Designing an antibody Fv against a bacterial DUF3343 protein

The target is a bacterial DUF3343 domain-containing protein: MTQYGVVLFYTTSSVMQAEKLLKTEGCSIKLVPTPRQFSSDCGIALRFDWDCREKIKLVLDDAKIEFDAVYFLDKQ

The starting Fv, with its heavy chain (HC) and light chain (LC) each numbered sequentially: VH: QVQLQQPGTELVKPGASVKLSCKASGYTFTSHHTHWVKQRPGQGLEWIGHISPGSGRTNYNEKFKRMATLTVDKSSSTAYMQLSSLTSEDSAVYYCARDDFFLEGAMAYWGQGTSVTVSS VL: EIQMTQTTSSLSASLGDRVTISCRASQDIYNFLNWYQQKPDGTVKLLIYYTSSLHSGVPSRFSGSGSGTDYSLTISNLEQEDIATYFCQQHLGRPPTFGGGTKLEIK

Predicted complex (target, then binder):
Amino acid sequence: MTQYGVVLFYTTSSVMQAEKLLKTEGCSIKLVPTPRQFSSDCGIALRFDWDCREKIKLVLDDAKIEFDAVYFLDKQ
Amino acid sequence: QVQLQQPGTELVKPGASVKLSCKASGYTFTSHHTHWVKQRPGQGLEWIGHISPGSGRTNYNEKFKRMATLTVDKSSSTAYMQLSSLTSEDSAVYYCARDDFFLEGAMAYWGQGTSVTVSS
Amino acid sequence: EIQMTQTTSSLSASLGDRVTISCRASQDIYNFLNWYQQKPDGTVKLLIYYTSSLHSGVPSRFSGSGSGTDYSLTISNLEQEDIATYFCQQHLGRPPTFGGGTKLEIK
Repeated sequence: MTQYGVVLFYTTSSVMQAEKLLKTEGCSIKLVPTPRQFSSDCGIALRFDWDCREKIKLVLDDAKIEFDAVYFLDKQ
Repeated sequence: QVQLQQPGTELVKPGASVKLSCKASGYTFTSHHTHWVKQRPGQGLEWIGHISPGSGRTNYNEKFKRMATLTVDKSSSTAYMQLSSLTSEDSAVYYCARDDFFLEGAMAYWGQGTSVTVSS
Repeated sequence: EIQMTQTTSSLSASLGDRVTISCRASQDIYNFLNWYQQKPDGTVKLLIYYTSSLHSGVPSRFSGSGSGTDYSLTISNLEQEDIATYFCQQHLGRPPTFGGGTKLEIK
């Protein structure tokens, strides 16, 4: 069963930049509305397969894209 | 080895300000948020806020927003917290802590804390 | 803001005992709950994140459980080094908030 994570960002610009870079990395990702249970200034978040979390972090670090928070999504 | 070094004690007069330091080593400083936490004697823990060292972007607990200011110096891998207009209610131990993306932002590593005493 | 309650502030147990520390949230926190250990010298360590996941280097005698608003930390086979105050912390809401702590003593 695929488990997901979500990364919350400070700005829509950061979300879009992250999506663009991650599309080429072989990870399954999707832009989603920020889940309502989380506090965020940005209404769009990046959902990703949890198994890809190391690639996600490396890409964000390398591109110097700051994130607000990361959450594991239990069976969503 | 991840370390966050904080001075042990600060003695401050009421109404003054203090700037607390948190020197990071053993990790890439700009890849993690740095958090600050207050603990009054015999009391629980209160989150003050965190800072993203890359841009200096901050998030504050509203309770502390008017008296705490978080900054970083990337060149020295050091986080700072300035506390202003101190009262006896501000006598406490102040911790800095590093979070971890892979632990969902949990504060995985803590400094030893700085004991701030506000007295005349 | 989300309030975290640890109704037991102090607890005494014997070496080898099984101890359970409770934590309750004022609303559902979707398992976004961490446990921290503060030793008598003030040293703070992360024990458990996301309700039940052990941080690296934490002995397997520590375990966490719960859901919704009710969470607990269990220490099996209590050892002398487990003398500490234990804090739960939610990180769903901002600000993240801590329980009041449970001080564990060996009798």

All structures and binding effects described here come from computation, not measurement.

The first mutant has valine in place of HC Asn59, tyrosine in place of HC Phe101 and arginine in place of LC Tyr50. The asparagine grazes the target, the phenylalanine nestles among target Val7, Arg53, Lys57, Phe67 and Val70, and the tyrosine rests on target Phe72. Does it bind more or less avidly? Apparently neither; predicted binding looks unchanged, so the starting design remains the template for further mutations. The Fv shifts, HC Tyr101 keeps only target Lys57, and LC Arg50 nears the like-charged target Arg53. New contacts with target Tyr10 and Asp68 may compensate.

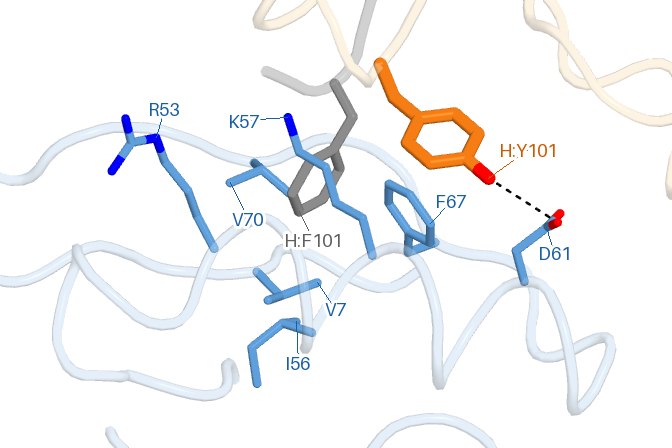
Tyrosine in place of HC Phe101 near target Lys57, Phe67 and Val70, with the old side chain gray, the new one orange and target residues blue. These views use one predicted model apiece and draw its polar contacts as dashes; only those that persist from model to model count as bonds in the text.

Next come aspartate in place of HC His32, tyrosine in place of HC Ser52 and leucine in place of HC Phe102. The first two old residues make little contact, while the third lies against target Arg53, Glu54 and Lys57. What is the expected affinity change? An increase, and this mutant becomes the template. HC Asp32 forms a salt bridge with target Lys57, HC Tyr52 covers target Ile65, Glu66 and Phe67, and HC Leu102 retains target Arg53 and Glu54. The charge pairing is a plausible contributor, but the mutations share the credit.

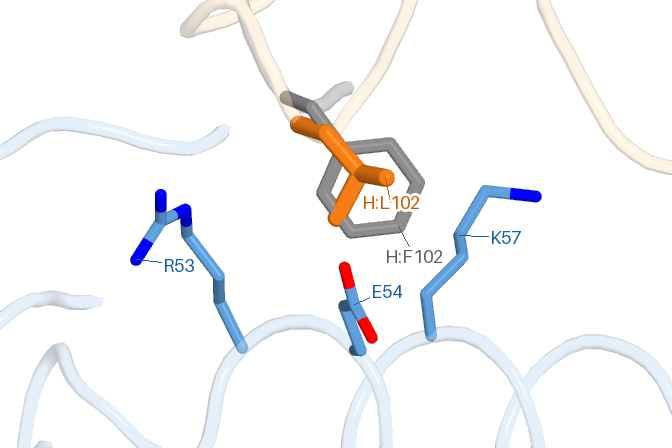
Leucine in place of HC Phe102, with target Arg53, Glu54 and Lys57.

HC Asn59 now hydrogen-bonds to target Tyr10. With methionine in its place, is the binder predicted to gain or lose affinity? Neither, and the template stays. Methionine leans on the same ring, apparently an even trade of polar for nonpolar contact.

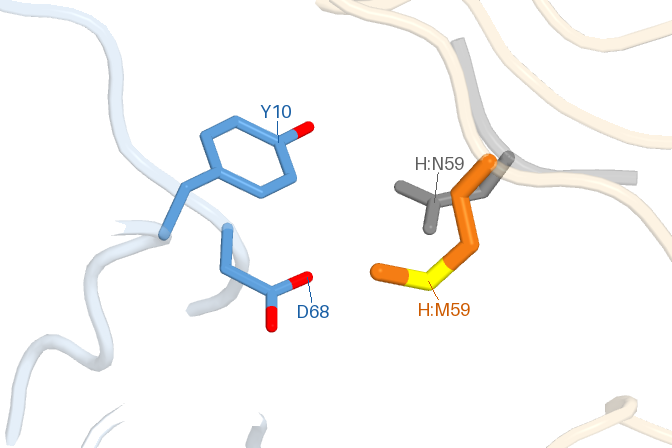
Methionine in place of HC Asn59, with target Tyr10 and Asp68.

LC Phe32 sits against target Phe38 and Tyr71. In what direction, if any, would glutamine in its place move predicted binding? Upward, making this the new template. Glutamine keeps only target Tyr71, but HC Leu102 gains a backbone hydrogen bond to target Arg53 and LC Tyr50 reaches target Asp74. A slimmer, polar side chain may let neighboring loops settle better.

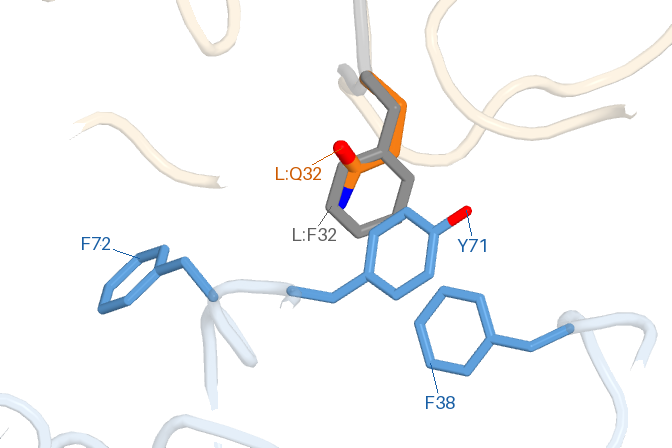
Glutamine in place of LC Phe32, with target Phe38, Tyr71 and Phe72.

HC Gly54 has no lasting contact in this template. With tyrosine in its place, does the binder hold on more or less avidly? Much the same, the prediction says, so glycine stays. The ring reaches target Lys64, but touching a flexible lysine at the rim probably earns little.

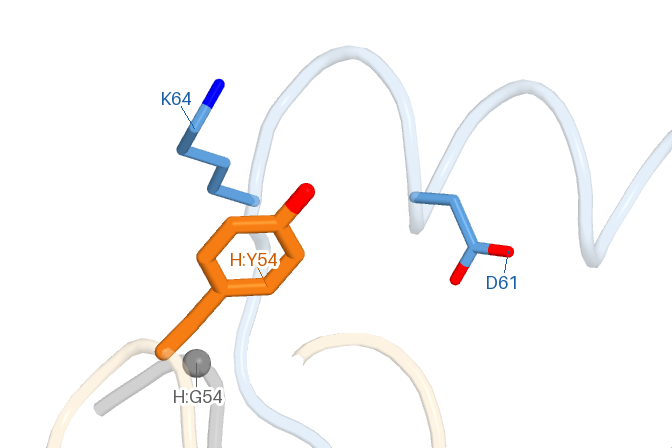
Tyrosine in place of HC Gly54, with target Asp61 and Lys64.

HC His33 lies against target Phe67 and hydrogen-bonds to its backbone. What affinity change is expected with arginine in its place? None to speak of, and it is not kept. Arginine still touches target Phe67 and bonds to the backbone of target Asp68 instead, seemingly an equivalent grip on the same stretch.

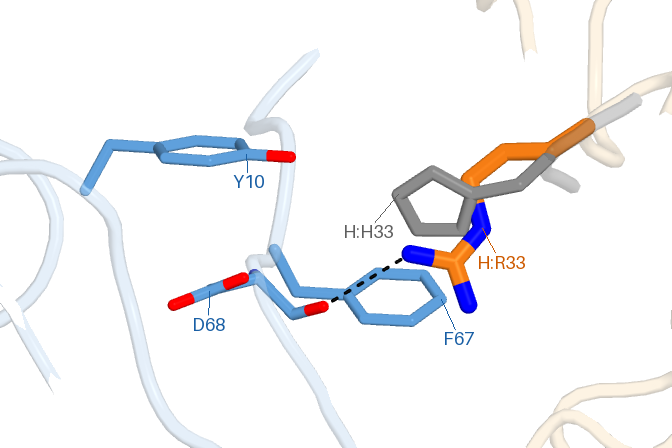
Arginine in place of HC His33, with target Tyr10, Phe67 and Asp68.

HC Tyr52 covers target Glu66 and Phe67. Does asparagine in its place gain or lose affinity? Neither, as modelled; the template is unchanged. Asparagine keeps target Glu66, while HC Ser31 picks up target Phe67 and moves its hydrogen bonds from target Lys57 to Asp61. The ring appears dispensable.

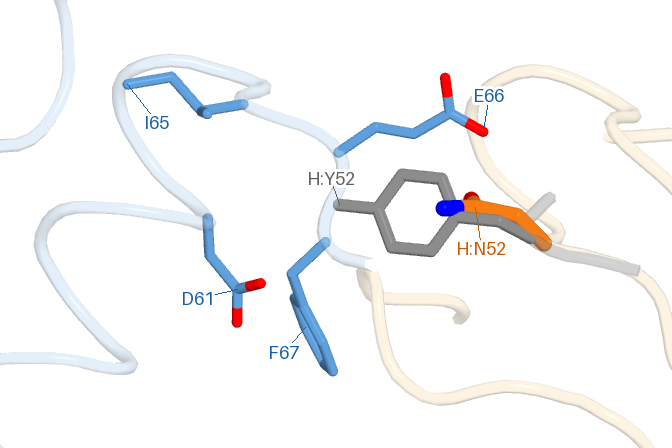
Asparagine in place of HC Tyr52, with target Asp61, Ile65, Glu66 and Phe67.

Now take arginine in place of HC Ser55, tryptophan in place of HC Phe101 and tyrosine in place of LC Leu92. The serine hydrogen-bonds to target Glu66, the phenylalanine fills its pocket, and the leucine touches target Gln37 and Phe38 while its backbone bonds to target Tyr71. Which way, if any, does predicted binding move? Sharply downward, and the mutant is dropped. Tryptophan stays in the pocket and even reaches target Phe48, but HC Arg55 loses the hydrogen bond and LC Tyr92 keeps only target Gln37. Those losses or a crowded pocket could be responsible; no single mutation can be blamed.

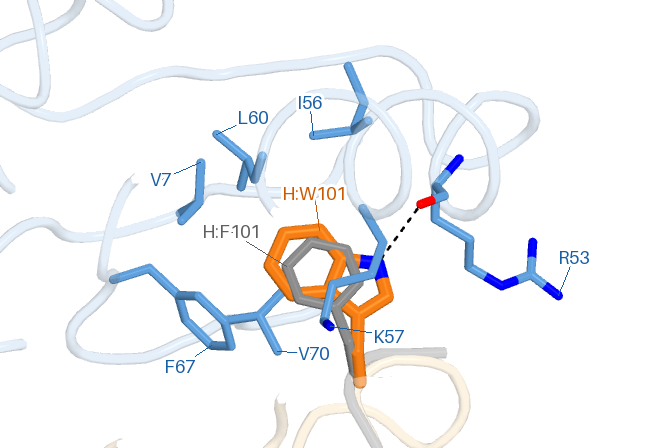
Tryptophan in place of HC Phe101, with target Val7, Arg53, Ile56, Lys57, Leu60, Phe67 and Val70.

HC Gly105 just brushes target Val70. With leucine in its place, is binding more or less avid? Less avid, the prediction suggests, so glycine remains. Leucine reaches target Phe67, Ala69 and Val70, but HC Ser31 and HC His33 lose hydrogen bonds to target Lys57 and Phe67. A side chain here may disturb how the loops sit.

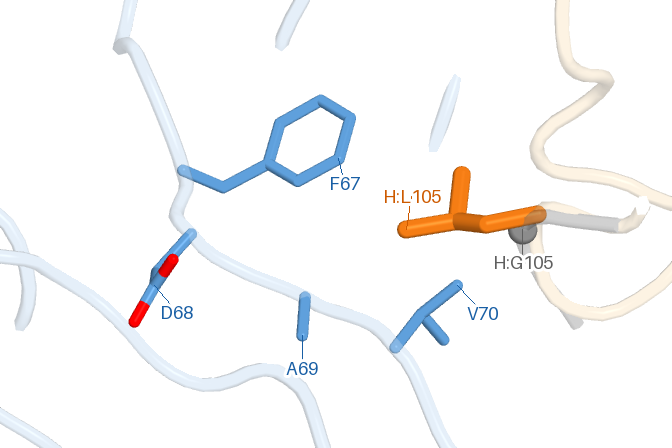
Leucine in place of HC Gly105, with target Phe67, Asp68, Ala69 and Val70.

LC Tyr50 rests on target Phe72 and Asp74. What is the expected affinity change for arginine in its place, this time alone? Essentially none, and the template stands. Arginine keeps target Phe72 but forms no salt bridge with target Asp74, so the extra charge seems to go unused.

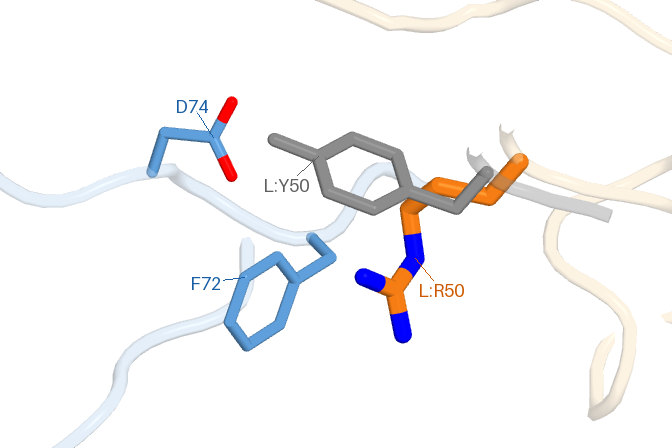
Arginine in place of LC Tyr50, with target Phe72 and Asp74.

Another mutant has tyrosine in place of HC Ser55, isoleucine in place of HC Glu104 and methionine in place of LC Tyr50. The serine bonds to target Glu66, and the tyrosine touches target Phe72 and Asp74. The glutamate lies along target Trp50, Tyr71 and Phe72, bonding to the last one's backbone. Does the mutant gain or lose affinity? It is predicted to lose, and is set aside. HC Tyr55 bonds to the backbone of target Lys64 instead, HC Ile104 keeps the aromatic contacts without the hydrogen bond, and LC Met50 keeps only target Phe72. LC His91 also loses its bond to target Tyr71. Lost polar contacts may explain the drop, though the mutations cannot be separated.

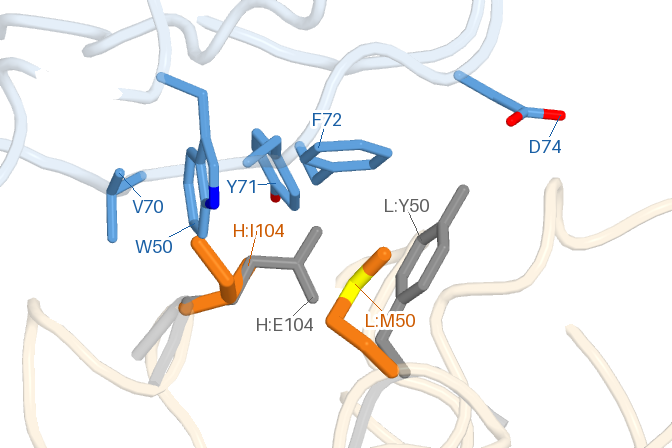
Isoleucine in place of HC Glu104 and methionine in place of LC Tyr50, with target Trp50, Tyr71, Phe72 and Asp74.

HC Phe101 is enclosed by target Val7, Arg53, Ile56, Lys57, Leu60, Phe67 and Val70. In what direction, if any, would proline in its place move computed binding? Far downward, so phenylalanine stays. Proline touches only target Phe67, and the Fv shifts. Tyrosine also gave up most of this pocket without a net penalty, in a different mutant, so proline's constraint on the backbone may matter alongside the empty space.

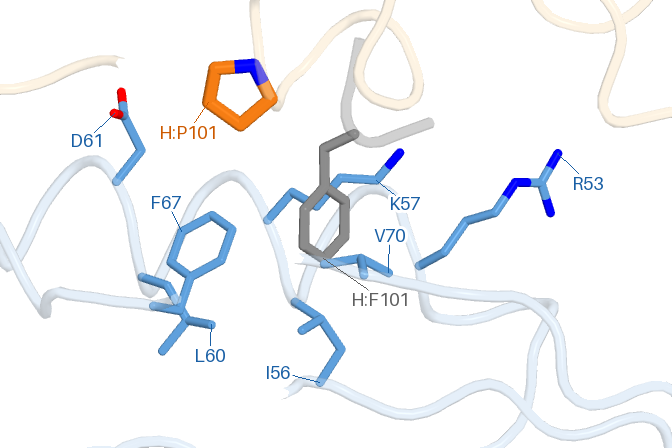
Proline in place of HC Phe101, with target Arg53, Ile56, Lys57, Leu60, Phe67 and Val70.

Back at HC Gly105, which skims target Val70, does valine in its place make binding more or less avid? Less avid, by prediction, and it is discarded. Valine finds no stable contact, and hydrogen bonds rearrange elsewhere. Together with the leucine result, this suggests the loop needs glycine's small size or flexibility.

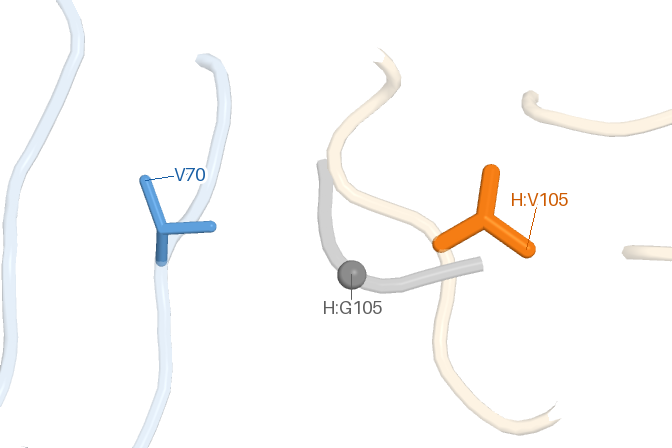
Valine in place of HC Gly105, with target Val70.

HC Glu104 lies along target Trp50, Tyr71 and Phe72 and bonds to the Phe72 backbone. What affinity change is expected with glycine in its place? An increase, and the mutant becomes the template. Glycine hardly touches these residues, but HC Phe101 now reaches target Phe48 and LC Tyr50 bonds to the backbone of target Asp74. Removing bulk may let the loop seat more deeply, which isoleucine would not have allowed.

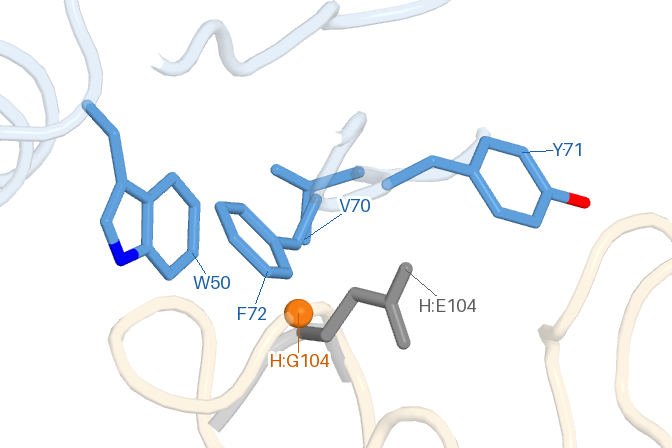
Glycine in place of HC Glu104, with target Trp50, Val70, Tyr71 and Phe72.

HC Tyr52 still covers target Glu66 and Phe67. With the original serine in its place, is affinity gained or lost? Neither, as computed, so tyrosine stays. Serine hydrogen-bonds to target Tyr10 instead. This hints that the earlier triple mutant's gain owed more to HC Asp32, HC Leu102 or both.

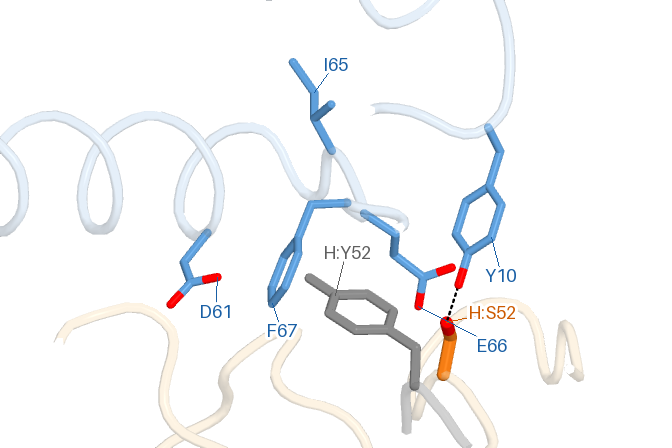
Serine in place of HC Tyr52, with target Tyr10, Glu66 and Phe67.

HC His50 only grazes target Asp68. Which way, if any, would tyrosine in its place move binding? It is predicted to stay put, and so does the template. Tyrosine hydrogen-bonds to target Tyr10 and Asp68, but HC Asn59 loses its own bond to target Tyr10, so the effects may cancel.

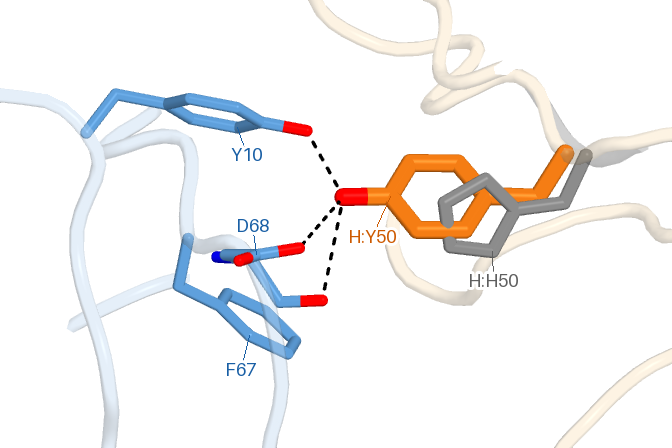
Tyrosine in place of HC His50, with target Tyr10, Phe67 and Asp68.

Consider arginine in place of HC Tyr52, lysine in place of HC Arg57 and threonine in place of LC Tyr50. The old residues touch target Glu66 and Phe67, target Tyr10 and Glu66, and target Phe72 and Asp74, respectively. Is binding more or less avid? Predicted binding looks unchanged, and none is adopted. HC Arg52 bonds to the backbone of target Phe67, HC Lys57 preserves the salt bridge with target Glu66, and LC Thr50 keeps target Phe72. Retaining these contacts is apparently enough.

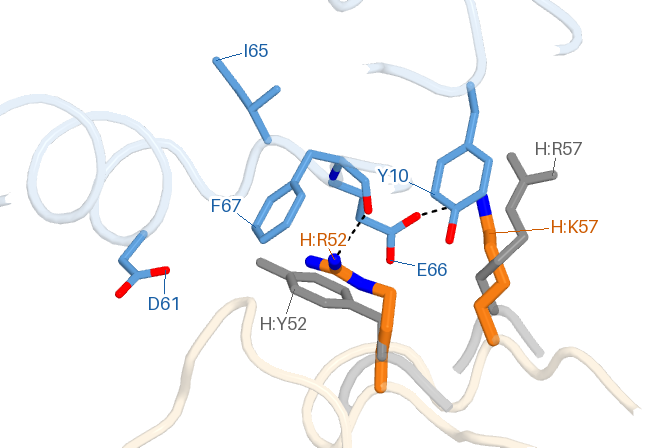
Arginine in place of HC Tyr52 and lysine in place of HC Arg57, with target Tyr10, Glu66 and Phe67.

HC Asn59 hydrogen-bonds to target Tyr10. What is the expected affinity change with arginine in its place? Nothing appreciable, so asparagine stays. Arginine lies against that ring and forms salt bridges with target Asp41 and Asp68. The contacts do not explain the tie, though charge pairs exposed to water often add little.

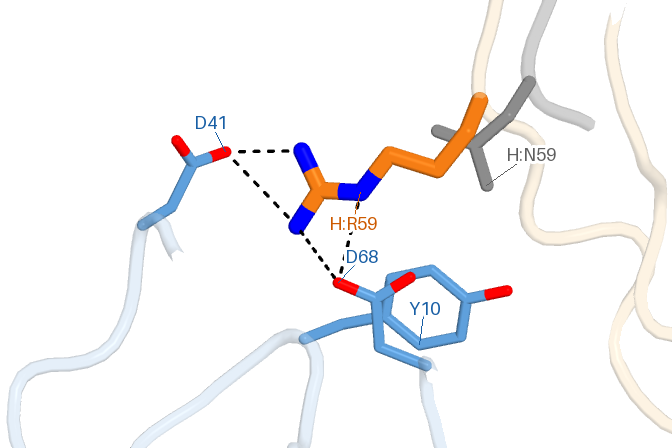
Arginine in place of HC Asn59, with target Tyr10, Asp41 and Asp68.

The best design carries HC Asp32, Tyr52, Leu102 and Gly104, plus LC Gln32. It is predicted to bind far better than the start, with a confidently modelled interface: VH: QVQLQQPGTELVKPGASVKLSCKASGYTFTSDHTHWVKQRPGQGLEWIGHIYPGSGRTNYNEKFKRMATLTVDKSSSTAYMQLSSLTSEDSAVYYCARDDFLLGGAMAYWGQGTSVTVSS VL: EIQMTQTTSSLSASLGDRVTISCRASQDIYNQLNWYQQKPDGTVKLLIYYTSSLHSGVPSRFSGSGSGTDYSLTISNLEQEDIATYFCQQHLGRPPTFGGGTKLEIK

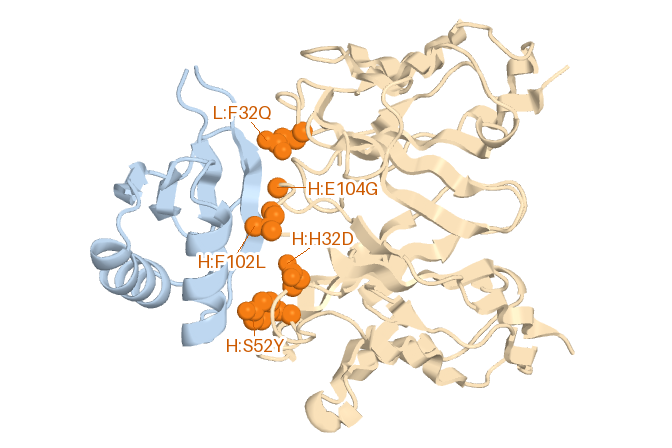
The final complex, with the target pale blue, the binder pale orange and side chains that differ from the start shown as orange spheres.

The predictions favor phenylalanine at HC 101, filling the pocket formed by target Val7, Phe48, Ile56, Leu60, Phe67 and Val70 and flanked by target Arg53 and Lys57. They favor glycine at HC 104 and 105, and glutamine over phenylalanine at LC 32 beside target Tyr71. Around this core, the best model pairs HC Asp32 with target Lys57, HC Ser55 and Arg57 with target Glu66, and LC Arg94 with target Asp68. HC Leu102 rests on target Arg53 and Glu54, while LC His91 and Leu92 hold target Tyr71.

HC 33, 50, 52, 54 and 59 and LC 50 tolerate substitutions, but new contacts there bring no predicted gain on their own. The computed results argue against proline at HC 101 and branched side chains at HC 105. They also suggest caution with large residues at HC 55 and LC 92 or tryptophan at HC 101, although those were tried only in combinations.